User: The target is a response regulator receiver domain-containing protein from Rhodobacterales.

Target sequence: MIRLLHVEDDLDILEITLMALGISGEFEIKQCSSPEDALREVEQFGPDVLLLDLMMPGMSGDILLGKLRTIPSLATTTAIFMTARAQPHEIEALISKGAKDVIVKPFDALTLGDQVKAIFERA

Starting nanobody, numbered sequentially: QVQLVEYGGGSVQAGGYLRLSCVASGSISSIIAIGWYRQAPGKERELVASIYSSGRELYADSVKGRFTISRDNAKNTVYLQMNSLKPEDTAVYYCAALFPDYVTGLYWGQGTQVTVSS

Computed backbone of the complex, before any changes:
Amino acid sequence: MIRLLHVEDDLDILEITLMALGISGEFEIKQCSSPEDALREVEQFGPDVLLLDLMMPGMSGDILLGKLRTIPSLATTTAIFMTARAQPHEIEALISKGAKDVIVKPFDALTLGDQVKAIFERA
Amino acid sequence: QVQLVEYGGGSVQAGGYLRLSCVASGSISSIIAIGWYRQAPGKERELVASIYSSGRELYADSVKGRFTISRDNAKNTVYLQMNSLKPEDTAVYYCAALFPDYVTGLYWGQGTQVTVSS
């Protein structure tokens, strides 16, 4: 069971992502609707994967990742950004900020779980 | 193209039961998952239970052991059997479907009111 923390302010995306990630039954999913909730809850949950929306009000996903990385247990936790911004330059910048990969929105609900697992398992 | 209509809502006293139905106008054989969400006044919508094309069932912790989701493909219907109802279960209950297409959201029904009085 892969422990996944999903942070996303759009309630529709939270709902579809939860249902999509549930297809395989391989994930234990915790969702936060704000970066602030994620910071409060992350240590107790102990995620294997951080799935972070990039554009959120108040604090972007890349800023959130920077704050999460200050927590020792999360220093090397797999981080994946979800973004509508797909130019190669933009993706490269997110990787340099400590993400292992980027998932471009809109995503395929059938394959989302496989995509996340493949990223997580990649050496 | 697919329409979802919820039936079976109503008022019941605590400890009672209700059975909700979600009827699809198209075939549900192509649907990846159908779930029940609920929204109480002043709260965000939350997933209650879902059933996947594989037959896999998921439940929110708050309803485990009390609610059962099931599917009848011949009738294009998904059911939510709700037993041992509590006032905290009072909400509008929505049926929602996940399709294999590109999606920016779920396909939603109109909702049905469930009221549990103490």

Advisor: All structures and binding outcomes here are computed predictions rather than measurements.

User: Can I order the binder substitution L106N without worrying about losing binding?

Advisor: No, predicted binding drops. L106, in CDR3, rests against the target's helical residues E15, I16 and M19. With asparagine, the binder has no reliable placement, which suggests that a polar amide is a poor replacement on this largely greasy surface.

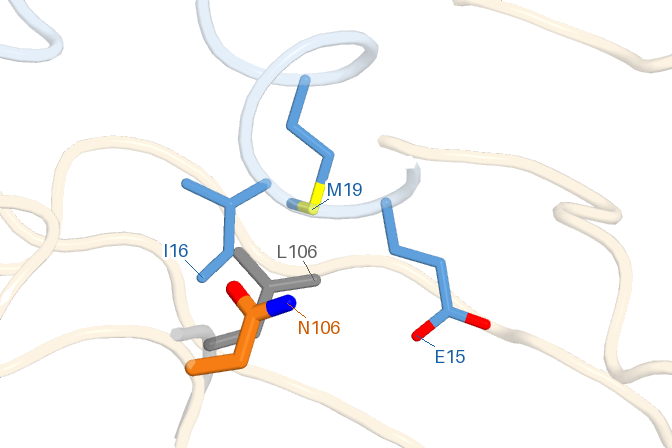
L106N, with the old side chain in gray, the new one in orange, and target residues E15, I16 and M19 in blue. Throughout, dashed lines are the polar contacts of just the one model drawn; the discussion ignores those that don't recur across predictions.

User: Does L106I compromise binding relative to the running best?

Advisor: Yes, it is predicted to. Isoleucine is still hydrophobic, yet the pose becomes uncertain. It branches closer to the backbone, so the fit against target E15, I16 and M19 may depend on leucine's shape too.

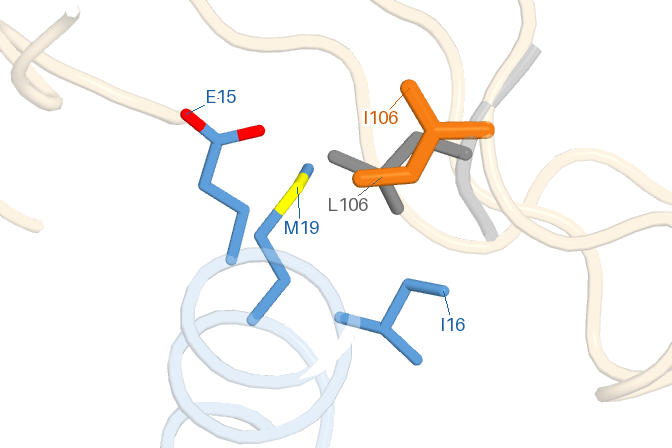
L106I beside target E15, I16 and M19.

User: Describe how the L98N variant binds compared with the running best.

Advisor: It is predicted to bind far more weakly. L98, in CDR3, sits among target I16, M19 and A109, and no dependable pose remains without it. Asparagine probably underfills this nonpolar patch and buries an amide that lacks partners.

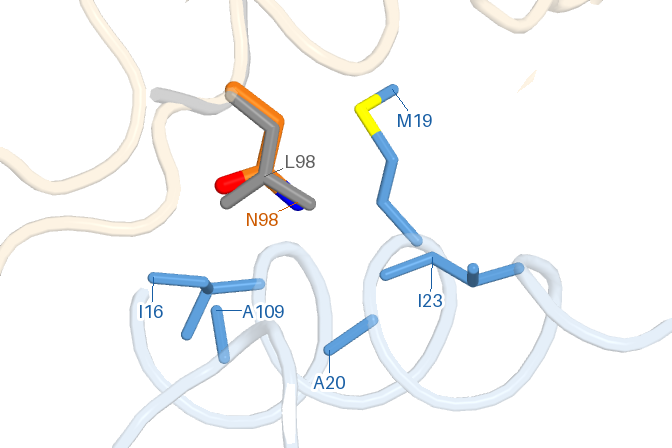
L98N with target I16, M19, A20, I23 and A109.

User: Would L98Q likely compromise the binder's hold?

Advisor: Yes, the modelled hold is much weaker. Glutamine reaches farther than asparagine but also leaves the placement unresolved. Extra length apparently cannot replace leucine's hydrophobic contact with target I16, M19 and A109.

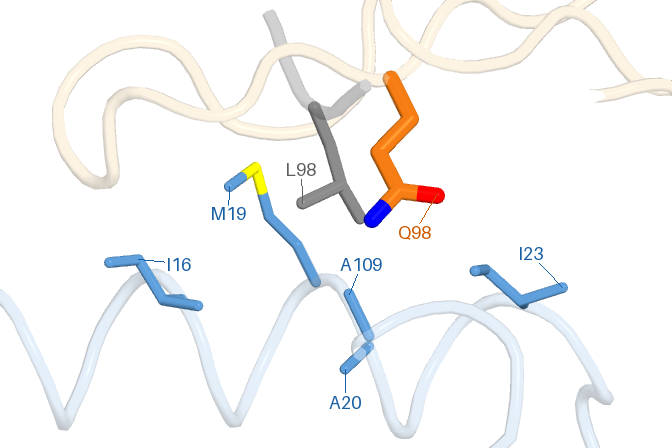
L98Q with target I16, M19, A20, I23 and A109.

User: Is the Y102D variant worse at binding than the running best?

Advisor: No, it is predicted to be about equivalent. Y102, in CDR3, lies against P106 in a target loop, whereas aspartate makes no lasting contact. The ring therefore seems to add little. The starting design remains the running best.

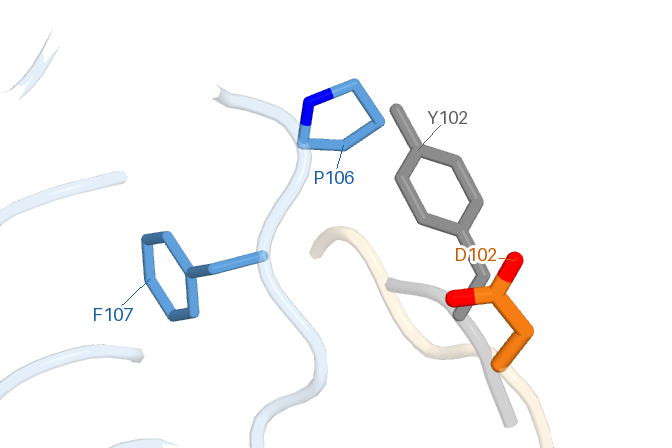
Y102D near target P106 and F107.

User: Can I order V103F without losing binding?

Advisor: Yes, binding is expected to hold steady, though the substitution is not kept. V103, in CDR3, packs against target I16, while phenylalanine only grazes it. The added bulk appears to find no useful surface.

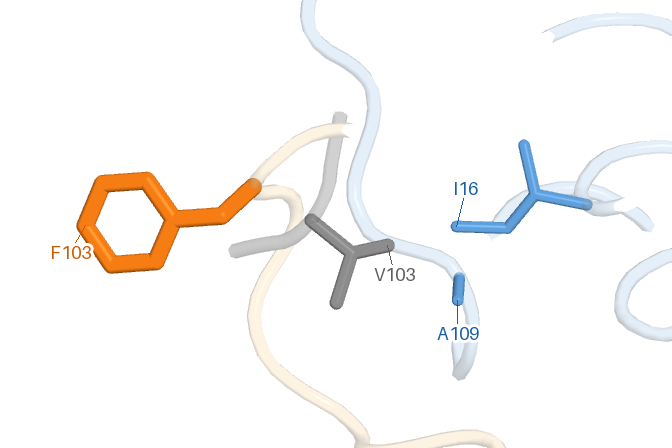
V103F near target I16 and A109.

User: Do I34M, L58I and V103T together compromise binding?

Advisor: No, they improve predicted binding and become the running best. Binder position 34, in CDR1, loses a faint touch on target M19, and position 58, in CDR2, still just brushes target G22. T103 only skims target I16. Elsewhere, binder Y37 stops packing against target M19, and binder Y102 leaves target P106. These contacts do not explain the gain, and no single substitution can take the credit.

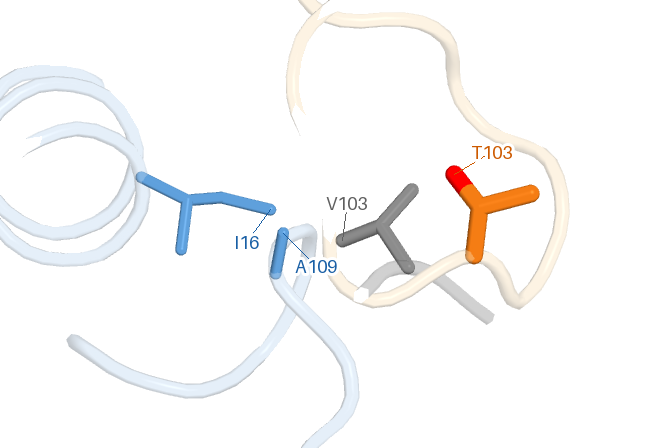
V103T near target I16 and A109.

User: Describe how adding A97P affects binding.

Advisor: Predicted binding is far weaker. A97, at the start of CDR3, has only a glancing contact with target M19, yet the proline variant cannot be placed with confidence. Proline restricts the backbone and removes its amide hydrogen, so it may distort the stretch carrying binder L98.

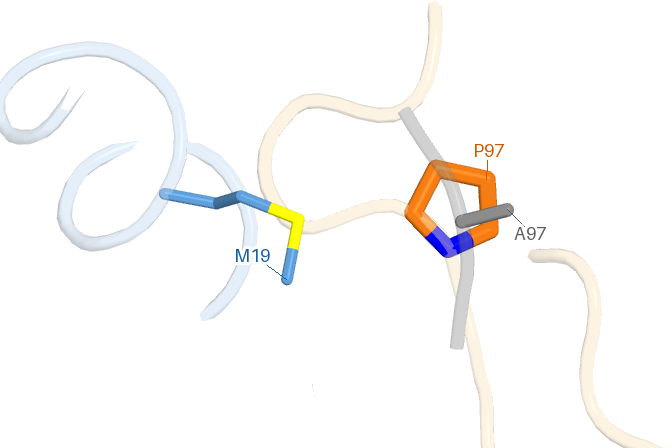
A97P beside target M19.

User: Would A33L, Y102F and T104M together likely compromise the hold?

Advisor: Yes, severely, according to the prediction. In the running best, CDR1's A33 meets target M19, CDR3's T104 meets target P106, and binder Y102 has no stable partner. The variant has no trustworthy pose. Larger side chains at 33 or 104 might crowd the interface, but this round cannot separate the effects.

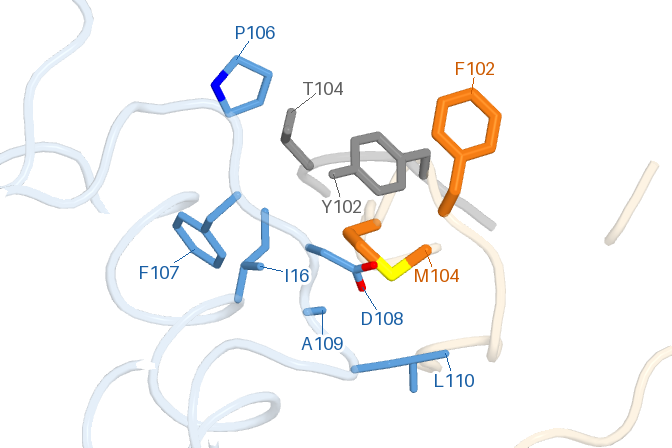
T104M and Y102F with target I16 and P106 through L110.

User: Is Y102T worse at binding than the running best?

Advisor: No, it is predicted to be better, and it is carried forward. Where tyrosine has no consistent contact, threonine nestles against target I16, F107 and A109 and hydrogen-bonds to the F107 backbone. Its compact pairing of methyl and hydroxyl plausibly suits a nonpolar spot edged by exposed backbone.

Binder P100 also gains a backbone-to-backbone hydrogen bond with target A109, and binder Y37 and I58 settle against target M19 and G22, respectively. In exchange, binder A33 loses target M19 and binder T104 loses target P106.

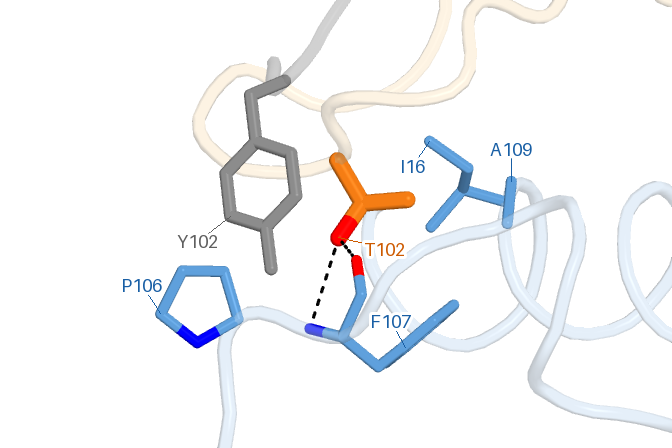
Y102T with target I16, P106, F107 and A109.

User: Can I order P100R without worrying about binding?

Advisor: No, binding is expected to drop. Arginine keeps this CDR3 position's contact with target L110 but loses the backbone hydrogen bond to A109. Binder L98 trades target I16 and A109 for I23, and binder I58 comes off target G22. Proline's rigidity may hold the loop in a better-fitting shape.

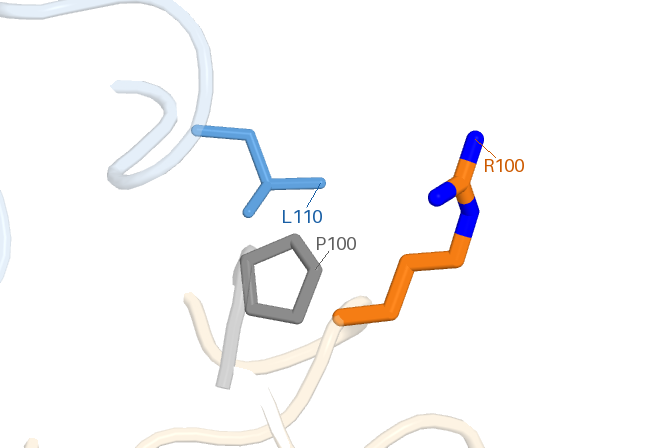
P100R beside target L110.

User: Do S50Q, Y52S and F99W together compromise binding?

Advisor: Yes, computed binding weakens. In CDR2, Y52 covers target M19, G22 and I23 and hydrogen-bonds to the M19 backbone, and serine keeps none of this. Binder Q50 packs against M19 and bonds to its backbone, where S50 hardly reaches it. In CDR3, W99 merely skims target A109, as F99 does.

Binder I32 gains target A109, and binder L98 gains target A20 and I23. However, binder R56 loses its hydrogen bond to the target G22 backbone, and binder P100 leaves target L110. Losing the tyrosine ring is a plausible cause, though it is not isolated.

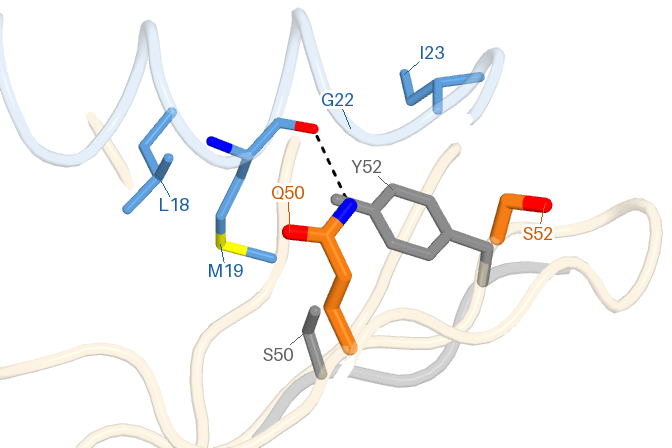
Y52S and S50Q with target L18, M19, G22 and I23.

User: Describe how the F99Y variant binds compared with the running best.

Advisor: It is modelled to bind about equally and is not kept. Either ring makes only marginal contact with target A109, so the hydroxyl seems to have little to offer.

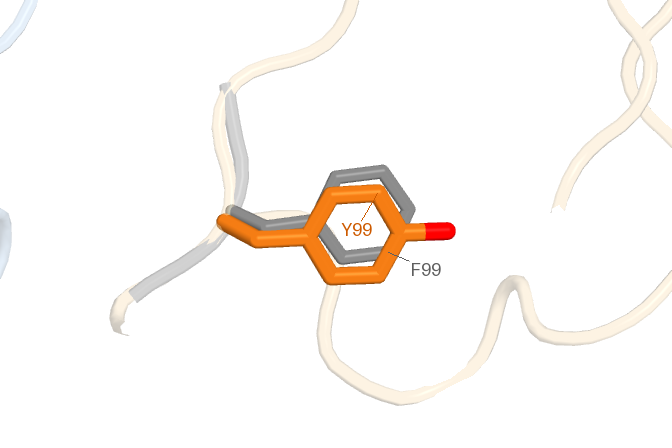
F99Y, with no target residue close enough to draw.

User: Would S53N likely compromise the hold?

Advisor: Unlikely; the predicted hold tightens, making this the running best. Neither serine nor asparagine at this CDR2 position consistently touches the target, so the contacts leave the gain unexplained.

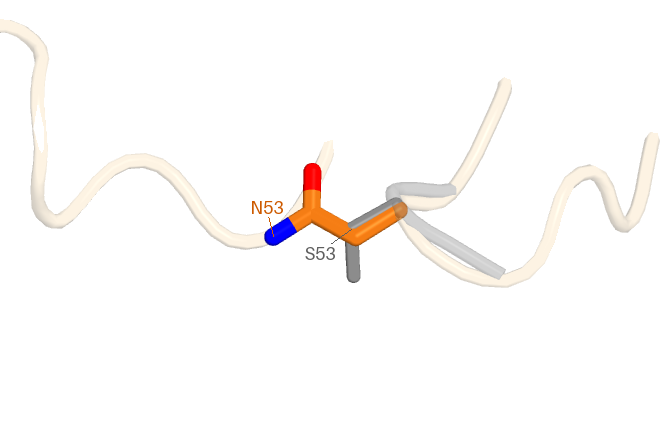
S53N, with no target residue close enough to draw.

User: Is L98K worse at binding than the running best?

Advisor: Yes, it is predicted to be far worse. Leucine's packing against target I16, M19 and A109 gives way to an uncertain pose. Burying a charge there is probably costly, in line with the results for asparagine and glutamine.

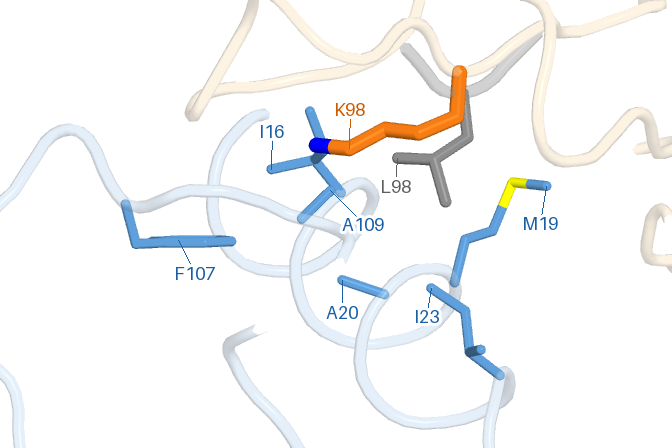
L98K with target I16, M19, A20, I23, F107 and A109.

User: Which design is best overall?

Advisor: The one carrying I34M, S53N, L58I, Y102T and V103T. It has a confidently modelled interface and is predicted to bind far better than the start.

Final sequence: QVQLVEYGGGSVQAGGYLRLSCVASGSISSIIAMGWYRQAPGKERELVASIYNSGREIYADSVKGRFTISRDNAKNTVYLQMNSLKPEDTAVYYCAALFPDTTTGLYWGQGTQVTVSS

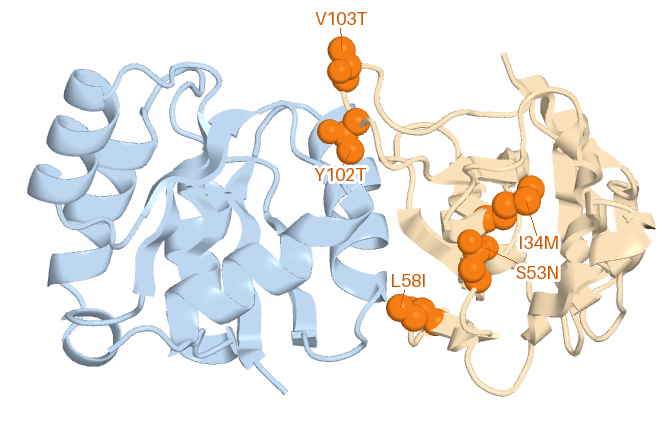
The final complex, with the target in pale blue, the binder in pale orange, and side chains that differ from the start as orange spheres.

User: What does this target want from a binder?

Advisor: The predictions favor hydrophobic cover for the target's helical surface around I16, M19 and I23, bordered by hydrogen bonds to its backbone. On the binder, that means leucine at 98 and 106, proline at 100, a small hydroxyl-bearing threonine at 102, and probably tyrosine at 52. Binder N53 and the combination of M34, I58 and T103 are also favored, for unclear reasons.

Untested binder positions complete the modelled interface. I32 meets target I23 and L110, framework Y37 and W108 lie against target E15, and framework R45 forms a salt bridge with that glutamate.

The predictions disfavor polar or charged side chains at binder position 98, asparagine or isoleucine at 106, proline at 97 and arginine at 100. They show no benefit from phenylalanine at 103 or tyrosine at 99.